# Fitting an antibody to a charged and aromatic surface

How can an antibody grip a surface that mixes charged side chains with aromatic rings? Charges pulled out of water need polar partners, while rings need close-fitting neighbours. That is the problem posed by this site, a set of helices and loops on the C-terminal region of a transcriptional regulatory protein from Bacillota.

Target sequence: MTFKEYDLLLFFVHNKEQALSRKIILDGVWGYDYYGDLRTVDTHVKRLRQKLSKMGEQIKTVRGLGYRFEVKK

Starting antibody variable domains: VH: QVQLVQSGAEVKKPGSSVKVSCKASGYNVDKYAINWVRQAPGQGLEWMGRIFFANGNADYNGKFKGRVTITADKSTSTAYMELSSLRSEDTAVYYCARSSEYSKGYGYWGQGTLVTVSS VL: DIVMTQTPLSLPVTPGEPASISCRSSKSLPPYYIYSRLYWYLQKPGQSPQLLIYQISNRLSGVPDRFSGSGSGTDFTLKISRVEAEDVGVYYCAQRENDLVTFGGGTKVEIK

Co-folded model of the target and the binder:
């Protein structure tokens, strides 16, 4: 797991149950001063999901918006 | 290692302009904006604006609207801040800064450039 | 623009004693977690500012654990549990909740 993938996981955990746009995730994980394509978020989420196995299923796609980390009880 | 190296101190007369440079190295300059922050003698820090090298887009603190121009030269990895119609209250140390990764604030600062505006 | 107000302006301390610096914002800084961009910087004499604390309470790597940040809403605090000679300088809070950066006015910490 790369440092950026770990930072992304921490961001999802801190914002659990919140529907987050790709813009919000980009700004939150890479920062306002980072110049990047919104697809950078998608690429990193894909890699993170693959590395997290079962826990990766908790990162849900919110169609037309972005992603949400869901915690089951 | 990220490094920001600024141009030297300047003495200017009121009404003139100054252009301070900030040469960036140690990272892909297309990926992070350069910010400009100034500090008048005995005063606090004041954000002036920022620029992205990748597209040349700058954003400004409205306090400086019309007097500040921030530009970048991607081929030399150098950002510039030009302040026009100088007044004595523009006497300050001018810093360039880059954000740390993951929104951790400004982790990288230039050494500062003293601009003195006096008759 | 969000105005950041720091108190005190000057804080003389005896080595080994605690110090506390207050920072207040003119608008509530959203606790909505995705924008908790409240920072603390130290500017030592003759140096550029250096980042100490990000997201209210997270110490940057290499920052001693005697530094702690706390707060929410409009009220934020930096505490130094035991001030050392190397802690002398001007401390600034800063915010970037809406991609505009504003700094507090600064608090000068000095040894008396």
């Amino acid at each position: 797991m790369t440092f950026k993938e770990y930072d992304l996981l921490l961001f999802f955990v801190h914002n659990k149950e919140q529907a987050l746009s790709r813009k919000i995730i980009l700004d939150g994980v890479w920062g306002y001063d980072y110049y990047g394509d919104l697809r950078t978020v998608d690429t990193h989420v894909k890699r993170l999901r693959q590395k997290l196995s079962k826990m990766g299923e908790q990162i849900k796609t919110v169609r037309g918006l972005g992603y949400r980390f869901e915690v089951k009880k | 290692q990220v490094q920001l190296v600024q141009s030297g101190a300047e003495v200017k007369k009121p009404g003139s302009s100054v252009k301070v440079s900030c040469k960036a190295s140690g990272y892909n300059v297309d990926k992070y904006a350069i910010n400009w922050v100034r500090q008048a003698p005995g005063q606090g820090l004041e954000w002036m604006g920022r620029i992205f090298f990748a597209n040349g887009n700058a954003d400004y603190n409205g306090k400086f609207k019309g007097r500040v121009t921030i530009t970048a030269d991607k081929s030399t990895s150098t950002a510039y801040m030009e302040l026009s119609s100088l007044r004595s209250e523009d006497t300050a140390v001018y810093y360039c800064a880059r954000s740390s990764e993951y929104s951790k604030g400004y982790g990288y600062w230039g050494q500062g450039t003293l601009v003195t505006v006096s008759s | 623009d969000i105005v950041m107000t720091q108190t005190p302006l000057s804080l003389p301390v005896t080595p080994g004693e605690p110090a506390s610096i207050s920072c207040r914002s003119s608008k509530s800084l959203p606790p909505y977690y995705i924008y908790s961009r409240l920072y603390w910087y130290l500017q030592k004499p003759g140096q550029s500012p250096q980042l100490l604390i990000y997201q209210i309470s997270n110490r940057l790597s290499g920052v001693p654990d005697r530094f702690s940040g706390s707060g929410s809403g409009t009220d934020f605090t930096l505490k130094i549990s035991r001030v050392e000679a190397e802690d002398v300088g001007v401390y600034y809070c800063a915010q970037r909740e809406n991609d505009l950066v504003t700094f507090g006015g600064g608090t000068k910490v000095e040894i008396k």

All structures and binding effects here are computed estimates, and only experiments could confirm them. Numbering is sequential along each chain. Antibody residues are labelled heavy-chain or light-chain, and all others belong to the target. The starting design, the first running best, sits against the target loop from Y32 to Y35.

## Design 1

What follows from heavy-chain Y to R at position 32, N to T at 35 and R to Y at 50?

Prediction: Binding is reduced. Heavy-chain Y32 no longer lies against target Y34. Target D33 loses both a hydrogen bond from heavy-chain N35 and a salt bridge from heavy-chain R50, which probably leaves its charge poorly compensated.

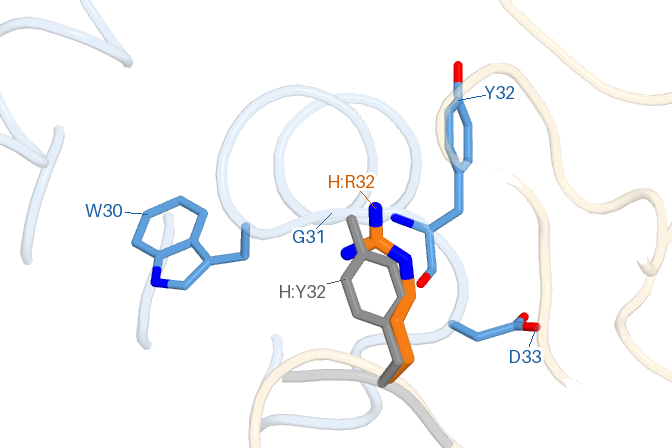
Heavy-chain Y to R at 32 near target W30, G31, Y32 and D33, with old side chains gray, new ones orange and target residues blue in all close-ups. Each close-up shows one of several predicted models, with close polar atoms joined by dashes; some don't hold up in repeat predictions, and the text doesn't count them.

## Design 2

How does the antibody fare with heavy-chain N to A at position 55 and light-chain Y to R at 35?

Prediction: Binding is essentially unchanged, and the running best stays. Heavy-chain A55 still touches target Y35, suggesting that the amide is dispensable. Light-chain position 35 has no lasting contact with either side chain.

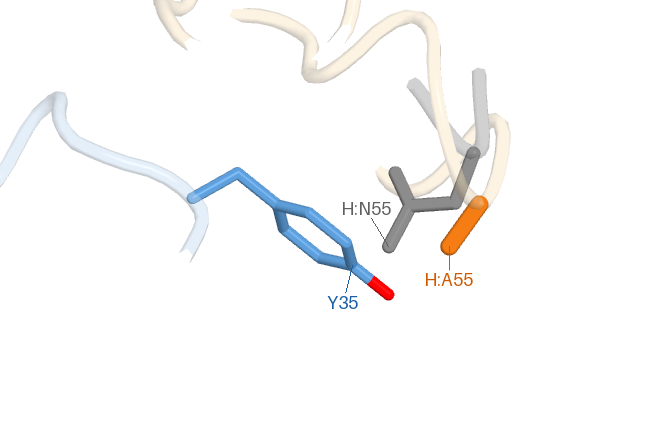
Heavy-chain N to A at 55 beside target Y35.

## Design 3

What about heavy-chain Y to N at position 32 and Y to D at 102, with light-chain R to I at 96?

Prediction: This design ranks worse. The two lost rings give up contacts with target Y34, D7 and V29. Light-chain I96 still meets target Y32 but, being uncharged, cannot replace arginine's salt bridge to D33.

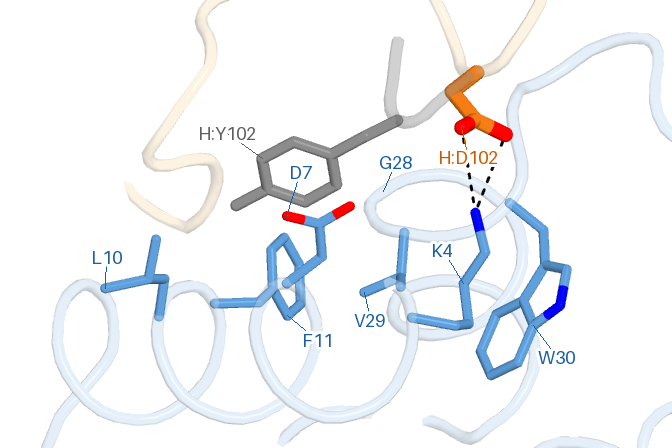
Heavy-chain Y to D at 102 with target K4, D7, V29 and W30.

## Design 4

What is the effect of heavy-chain K to Q at position 31, F to S at 52 and Y to F at 102?

Prediction: The set is expected to impair binding. Heavy-chain Q31 keeps the old contacts, and heavy-chain F102 settles against target F3, K4 and D7. The small heavy-chain S52 reaches target Y35 but no longer covers D33, a possible source of the decline.

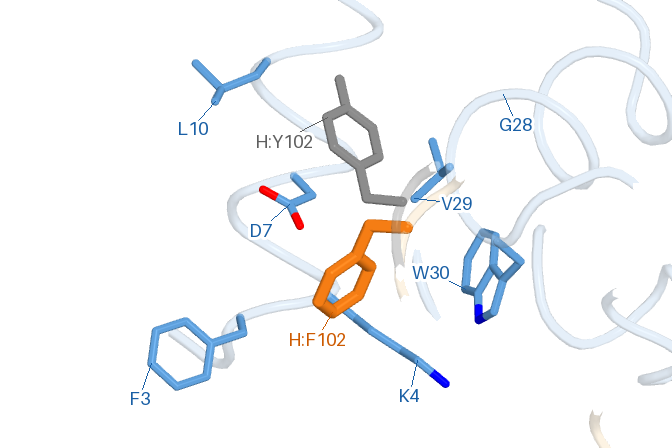
Heavy-chain Y to F at 102 with target F3, K4, D7 and V29.

## Design 5

Where do heavy-chain D to N at position 30 and N to D at 57, with light-chain Y to F at 33, leave the design?

Prediction: The substitutions appear harmless but are not kept. Both heavy-chain charge changes lie at or beyond the rim of the interface. Light-chain F33 finds target F11, with no evident net benefit.

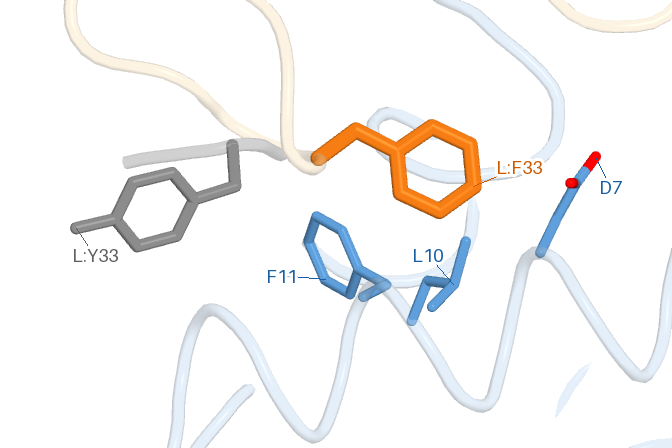
Light-chain Y to F at 33 near target D7, L10 and F11.

## Design 6

What happens with heavy-chain Y to S at position 32 and light-chain R to L at 96?

Prediction: Modelled binding is sharply reduced, and no reliable complex emerges. The original residues touch target Y34 and Y32 and pair with D33, so removing both may weaken the hold along this loop.

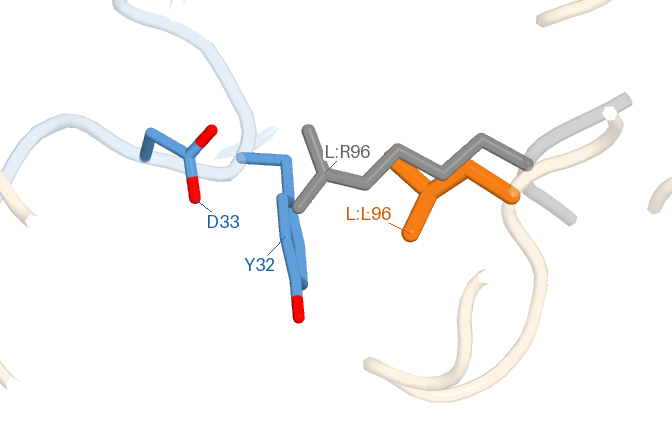
Light-chain R to L at 96 with target Y32 and D33.

## Design 7

How do heavy-chain N to Y at position 35 and light-chain R to M at 37 compare with the running best?

Prediction: They score far below it, and the antibody's placement is uncertain. A bulky ring may crowd target D33 where asparagine supplies a hydrogen bond. Methionine's side chain also cannot reproduce arginine's bond to the target D27 backbone.

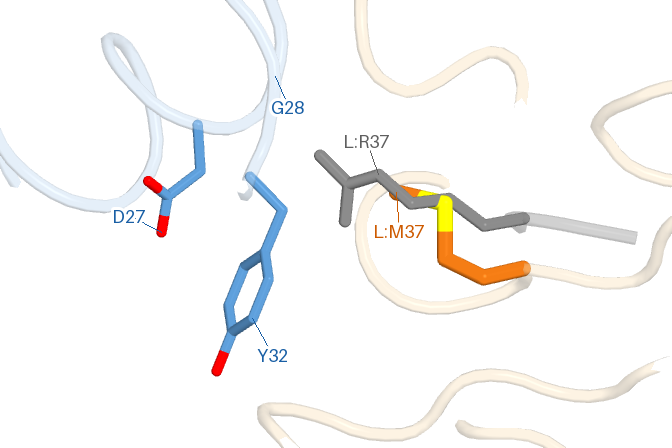
Light-chain R to M at 37 with target D27, G28 and Y32.

## Design 8

What comes of heavy-chain R to V at position 50, with light-chain Y to D at 33 and R to S at 96?

Prediction: The combination is very harmful, yielding no trustworthy binding geometry. Both arginines that pair with target D33 are gone, a likelier cause than the change at light-chain position 33, which only skims target H14 and N15.

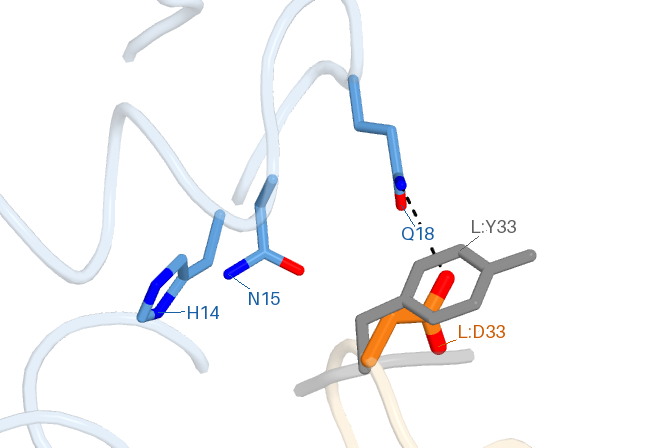
Light-chain Y to D at 33 with target H14, N15 and Q18.

## Design 9

What results from heavy-chain S to T at position 99, with light-chain Y to F at 35 and R to Y at 37?

Prediction: Binding is improved, and this becomes the running best. Heavy-chain T99 stays against target D33 without serine's hydrogen bond. Light-chain Y37 makes no lasting contact here, but light-chain F35 now lies over target D27, G28 and Y32.

Heavy-chain K104 also gains contacts with target V29 and W30, while light-chain D99 no longer crowds the similarly charged D33. Broader packing and less repulsion may outweigh the lost hydrogen bonds.

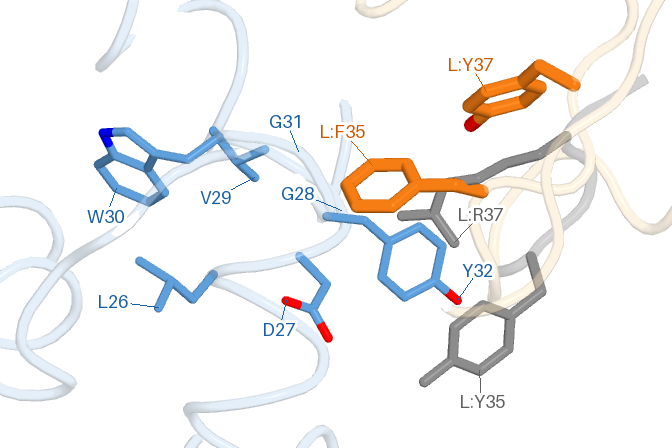
Light-chain Y to F at 35 and R to Y at 37 along target L26 to Y32.

## Design 10

On this new background, what do heavy-chain F to Y at position 52 and E to R at 101, with light-chain Y to N at 32, do?

Prediction: The design scores below the running best. Heavy-chain Y52 adds a hydrogen bond to the target Y32 backbone, but light-chain N32 loosens contact with H14, and heavy-chain R101 merely grazes K4. Heavy-chain K104 loses a salt bridge to target D7 and light-chain D99 again nears D33, so poorer charge matching may be responsible.

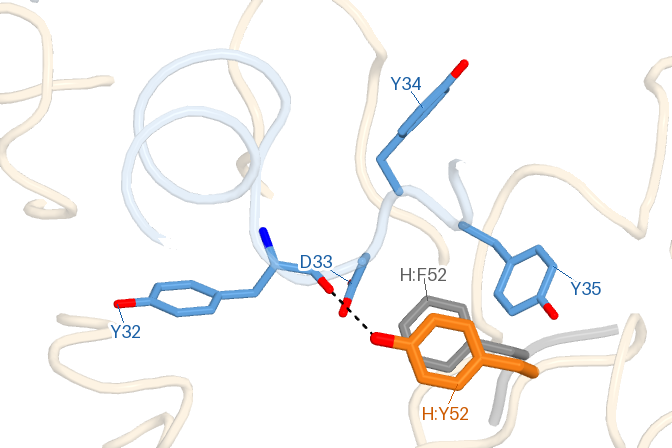
Heavy-chain F to Y at 52 beside target Y32 to Y35.

## Design 11

How is binding affected by heavy-chain Y to H at position 32 and N to D at 55?

Prediction: It is reduced. Heavy-chain H32 still rests against target Y34, and heavy-chain D55 adds a hydrogen bond to Y35. However, the salt bridge from light-chain R96 to target D33 disappears, which may cost more than the new bond supplies.

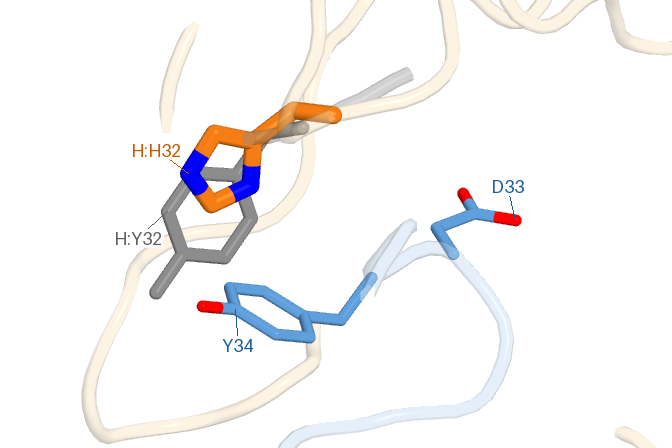
Heavy-chain Y to H at 32 with target D33 and Y34.

## Design 12

What about heavy-chain Y to R at position 102, with light-chain Y to N at 32 and N to E at 98?

Prediction: These substitutions are helpful together and form the new running best. Heavy-chain R102 keeps contact with target F3 and takes over the D7 salt bridge from heavy-chain K104. Light-chain E98 trades a backbone hydrogen bond to target Y32 for packing there and a salt bridge to K23.

Both long side chains combine surface contact with a complementary charge. That plausibly offsets light-chain N32 leaving target H14.

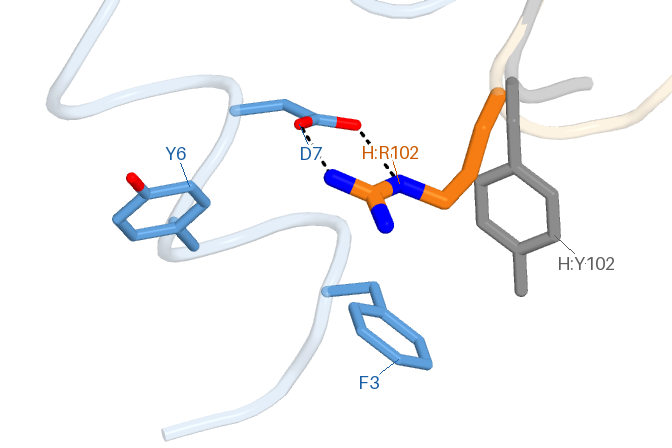
Heavy-chain Y to R at 102 with target F3, Y6 and D7.

## Design 13

Starting from design 12, what follows from heavy-chain D to N at position 30 and R to G at 102, with light-chain E to S at 98?

Prediction: The design ranks far worse. The salt bridges to target D7 and K23 vanish, along with packing against F3 and Y32. Heavy-chain G102 gains a backbone hydrogen bond to target W30, apparently too little compensation. Heavy-chain position 30 remains peripheral.

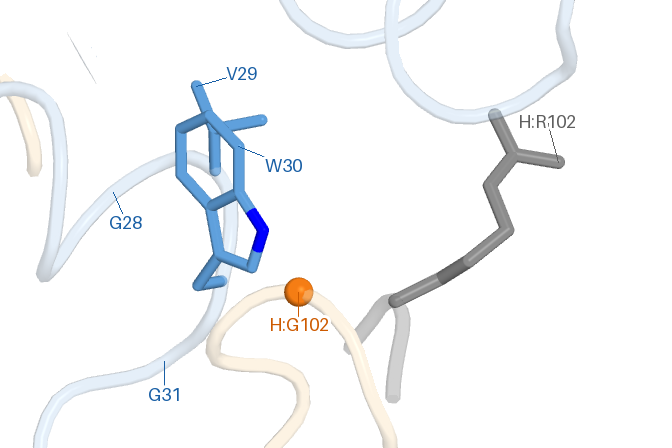
Heavy-chain R to G at 102 near target G28 to G31.

## Design 14

What is the outcome of heavy-chain F to P at position 52 and E to Y at 101, with light-chain Y to K at 37?

Prediction: Binding is greatly reduced. Heavy-chain Y101 forms hydrogen bonds to target K4 and D7, but the antibody shifts and heavy-chain P52 loses contact with D33. Light-chain K37 lacks the bond to the D27 backbone that tyrosine makes in the running best, and heavy-chain R50 releases the target Y32 backbone. The disturbed fit probably outweighs the local gain.

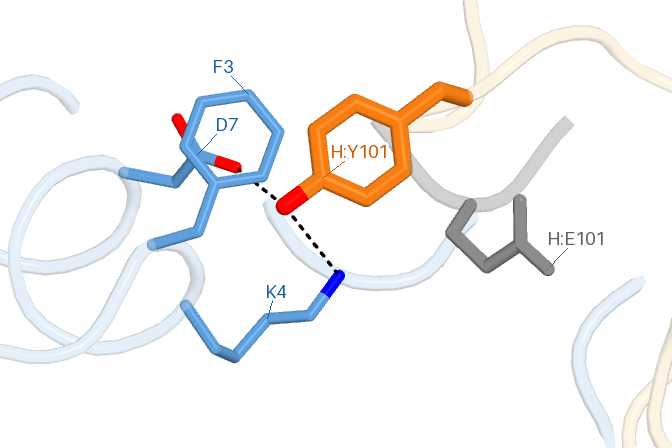
Heavy-chain E to Y at 101 with target F3, K4 and D7.

## Design 15

How does the antibody respond to heavy-chain K to Q at position 31 and light-chain P to N at 31?

Prediction: The pair is expected to improve binding and becomes the running best. Heavy-chain Q31 keeps the backbone hydrogen bond to target Y35 but loses contact with Y34. Light-chain position 31 stays clear of the target, and light-chain E98 approaches the similarly charged D27. These contacts do not explain the gain.

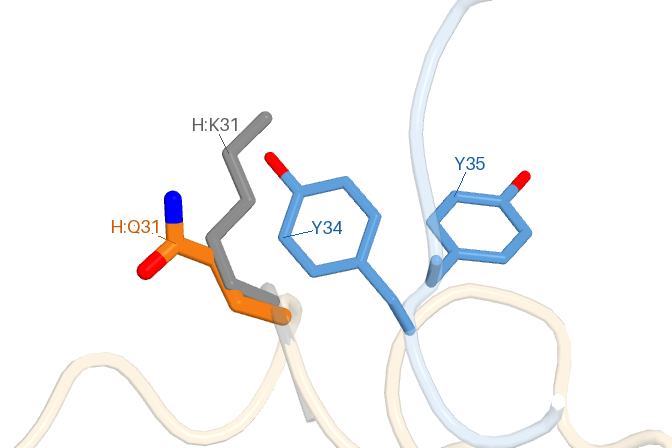
Heavy-chain K to Q at 31 with target Y34 and Y35.

## Design 16

What do heavy-chain F to Y at position 52 and light-chain E to D at 97 do to design 15?

Prediction: They are very harmful. Heavy-chain Y52 again bonds to the target Y32 backbone, while the shorter light-chain D97 loses a faint contact with that residue. Neighbouring light-chain E98 loses its salt bridge to target K23, suggesting a disturbed loop.

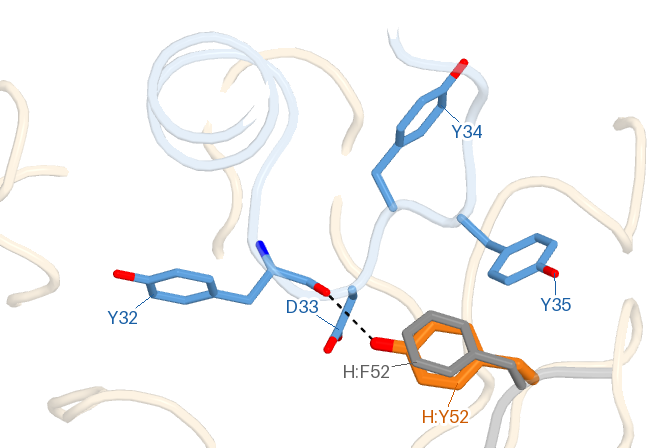
Heavy-chain F to Y at 52 with target Y32, D33, Y34 and Y35.

## Design 17

Where does a design with light-chain I to P at position 34 and R to S at 96 rank?

Prediction: It scores far below the running best. Light-chain P34 keeps contact with target F11 and exchanges N15 for L10. Light-chain S96 reaches neither target Y32 nor D33, and light-chain E98 lets go of K23. Losing two salt bridges is a plausible cause.

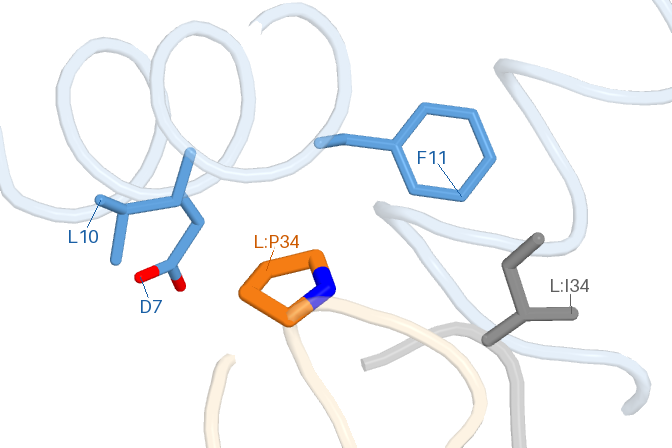
Light-chain I to P at 34 near target D7, L10 and F11.

## What this target wants

Design 15 is the overall best. It carries the substitutions from designs 9, 12 and 15, has a confidently modelled interface, and is predicted to bind far better than the start.

Final sequence: VH: QVQLVQSGAEVKKPGSSVKVSCKASGYNVDQYAINWVRQAPGQGLEWMGRIFFANGNADYNGKFKGRVTITADKSTSTAYMELSSLRSEDTAVYYCARTSERSKGYGYWGQGTLVTVSS VL: DIVMTQTPLSLPVTPGEPASISCRSSKSLPNNYIFSYLYWYLQKPGQSPQLLIYQISNRLSGVPDRFSGSGSGTDFTLKISRVEAEDVGVYYCAQREEDLVTFGGGTKVEIK

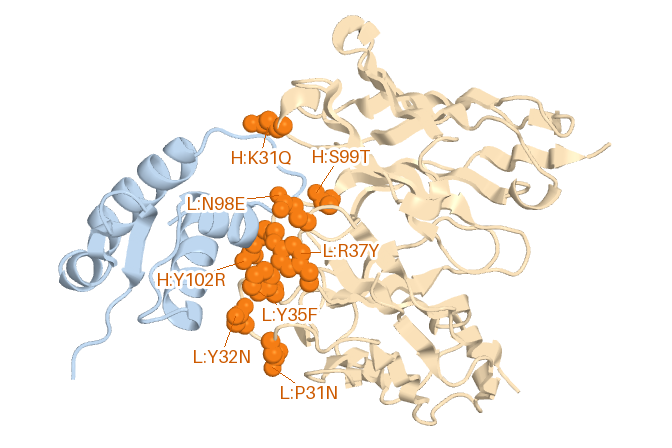
The final complex, with the target pale blue, the antibody pale orange and side chains that differ from the start as orange spheres.

The predictions favor surrounding target D33 with positive charges at heavy-chain R50 and light-chain R96, a compact hydrogen-bond donor at heavy-chain N35, and small residues at heavy-chain A33 and T99. They favor rings at heavy-chain Y32 and F52 against target Y34 and Y35, and at light-chain Y37 against target Y32. Along the helices, they favor long, complementary charges, with heavy-chain R102 facing D7 and light-chain E98 facing K23.

They disfavor removing the partners of target D33, shrinking those rings or shortening the charged side chains. An extra hydrogen bond repeatedly fails to make up for losses elsewhere. Because every design combines substitutions, these preferences are inferred from patterns, and no single position's contribution is isolated.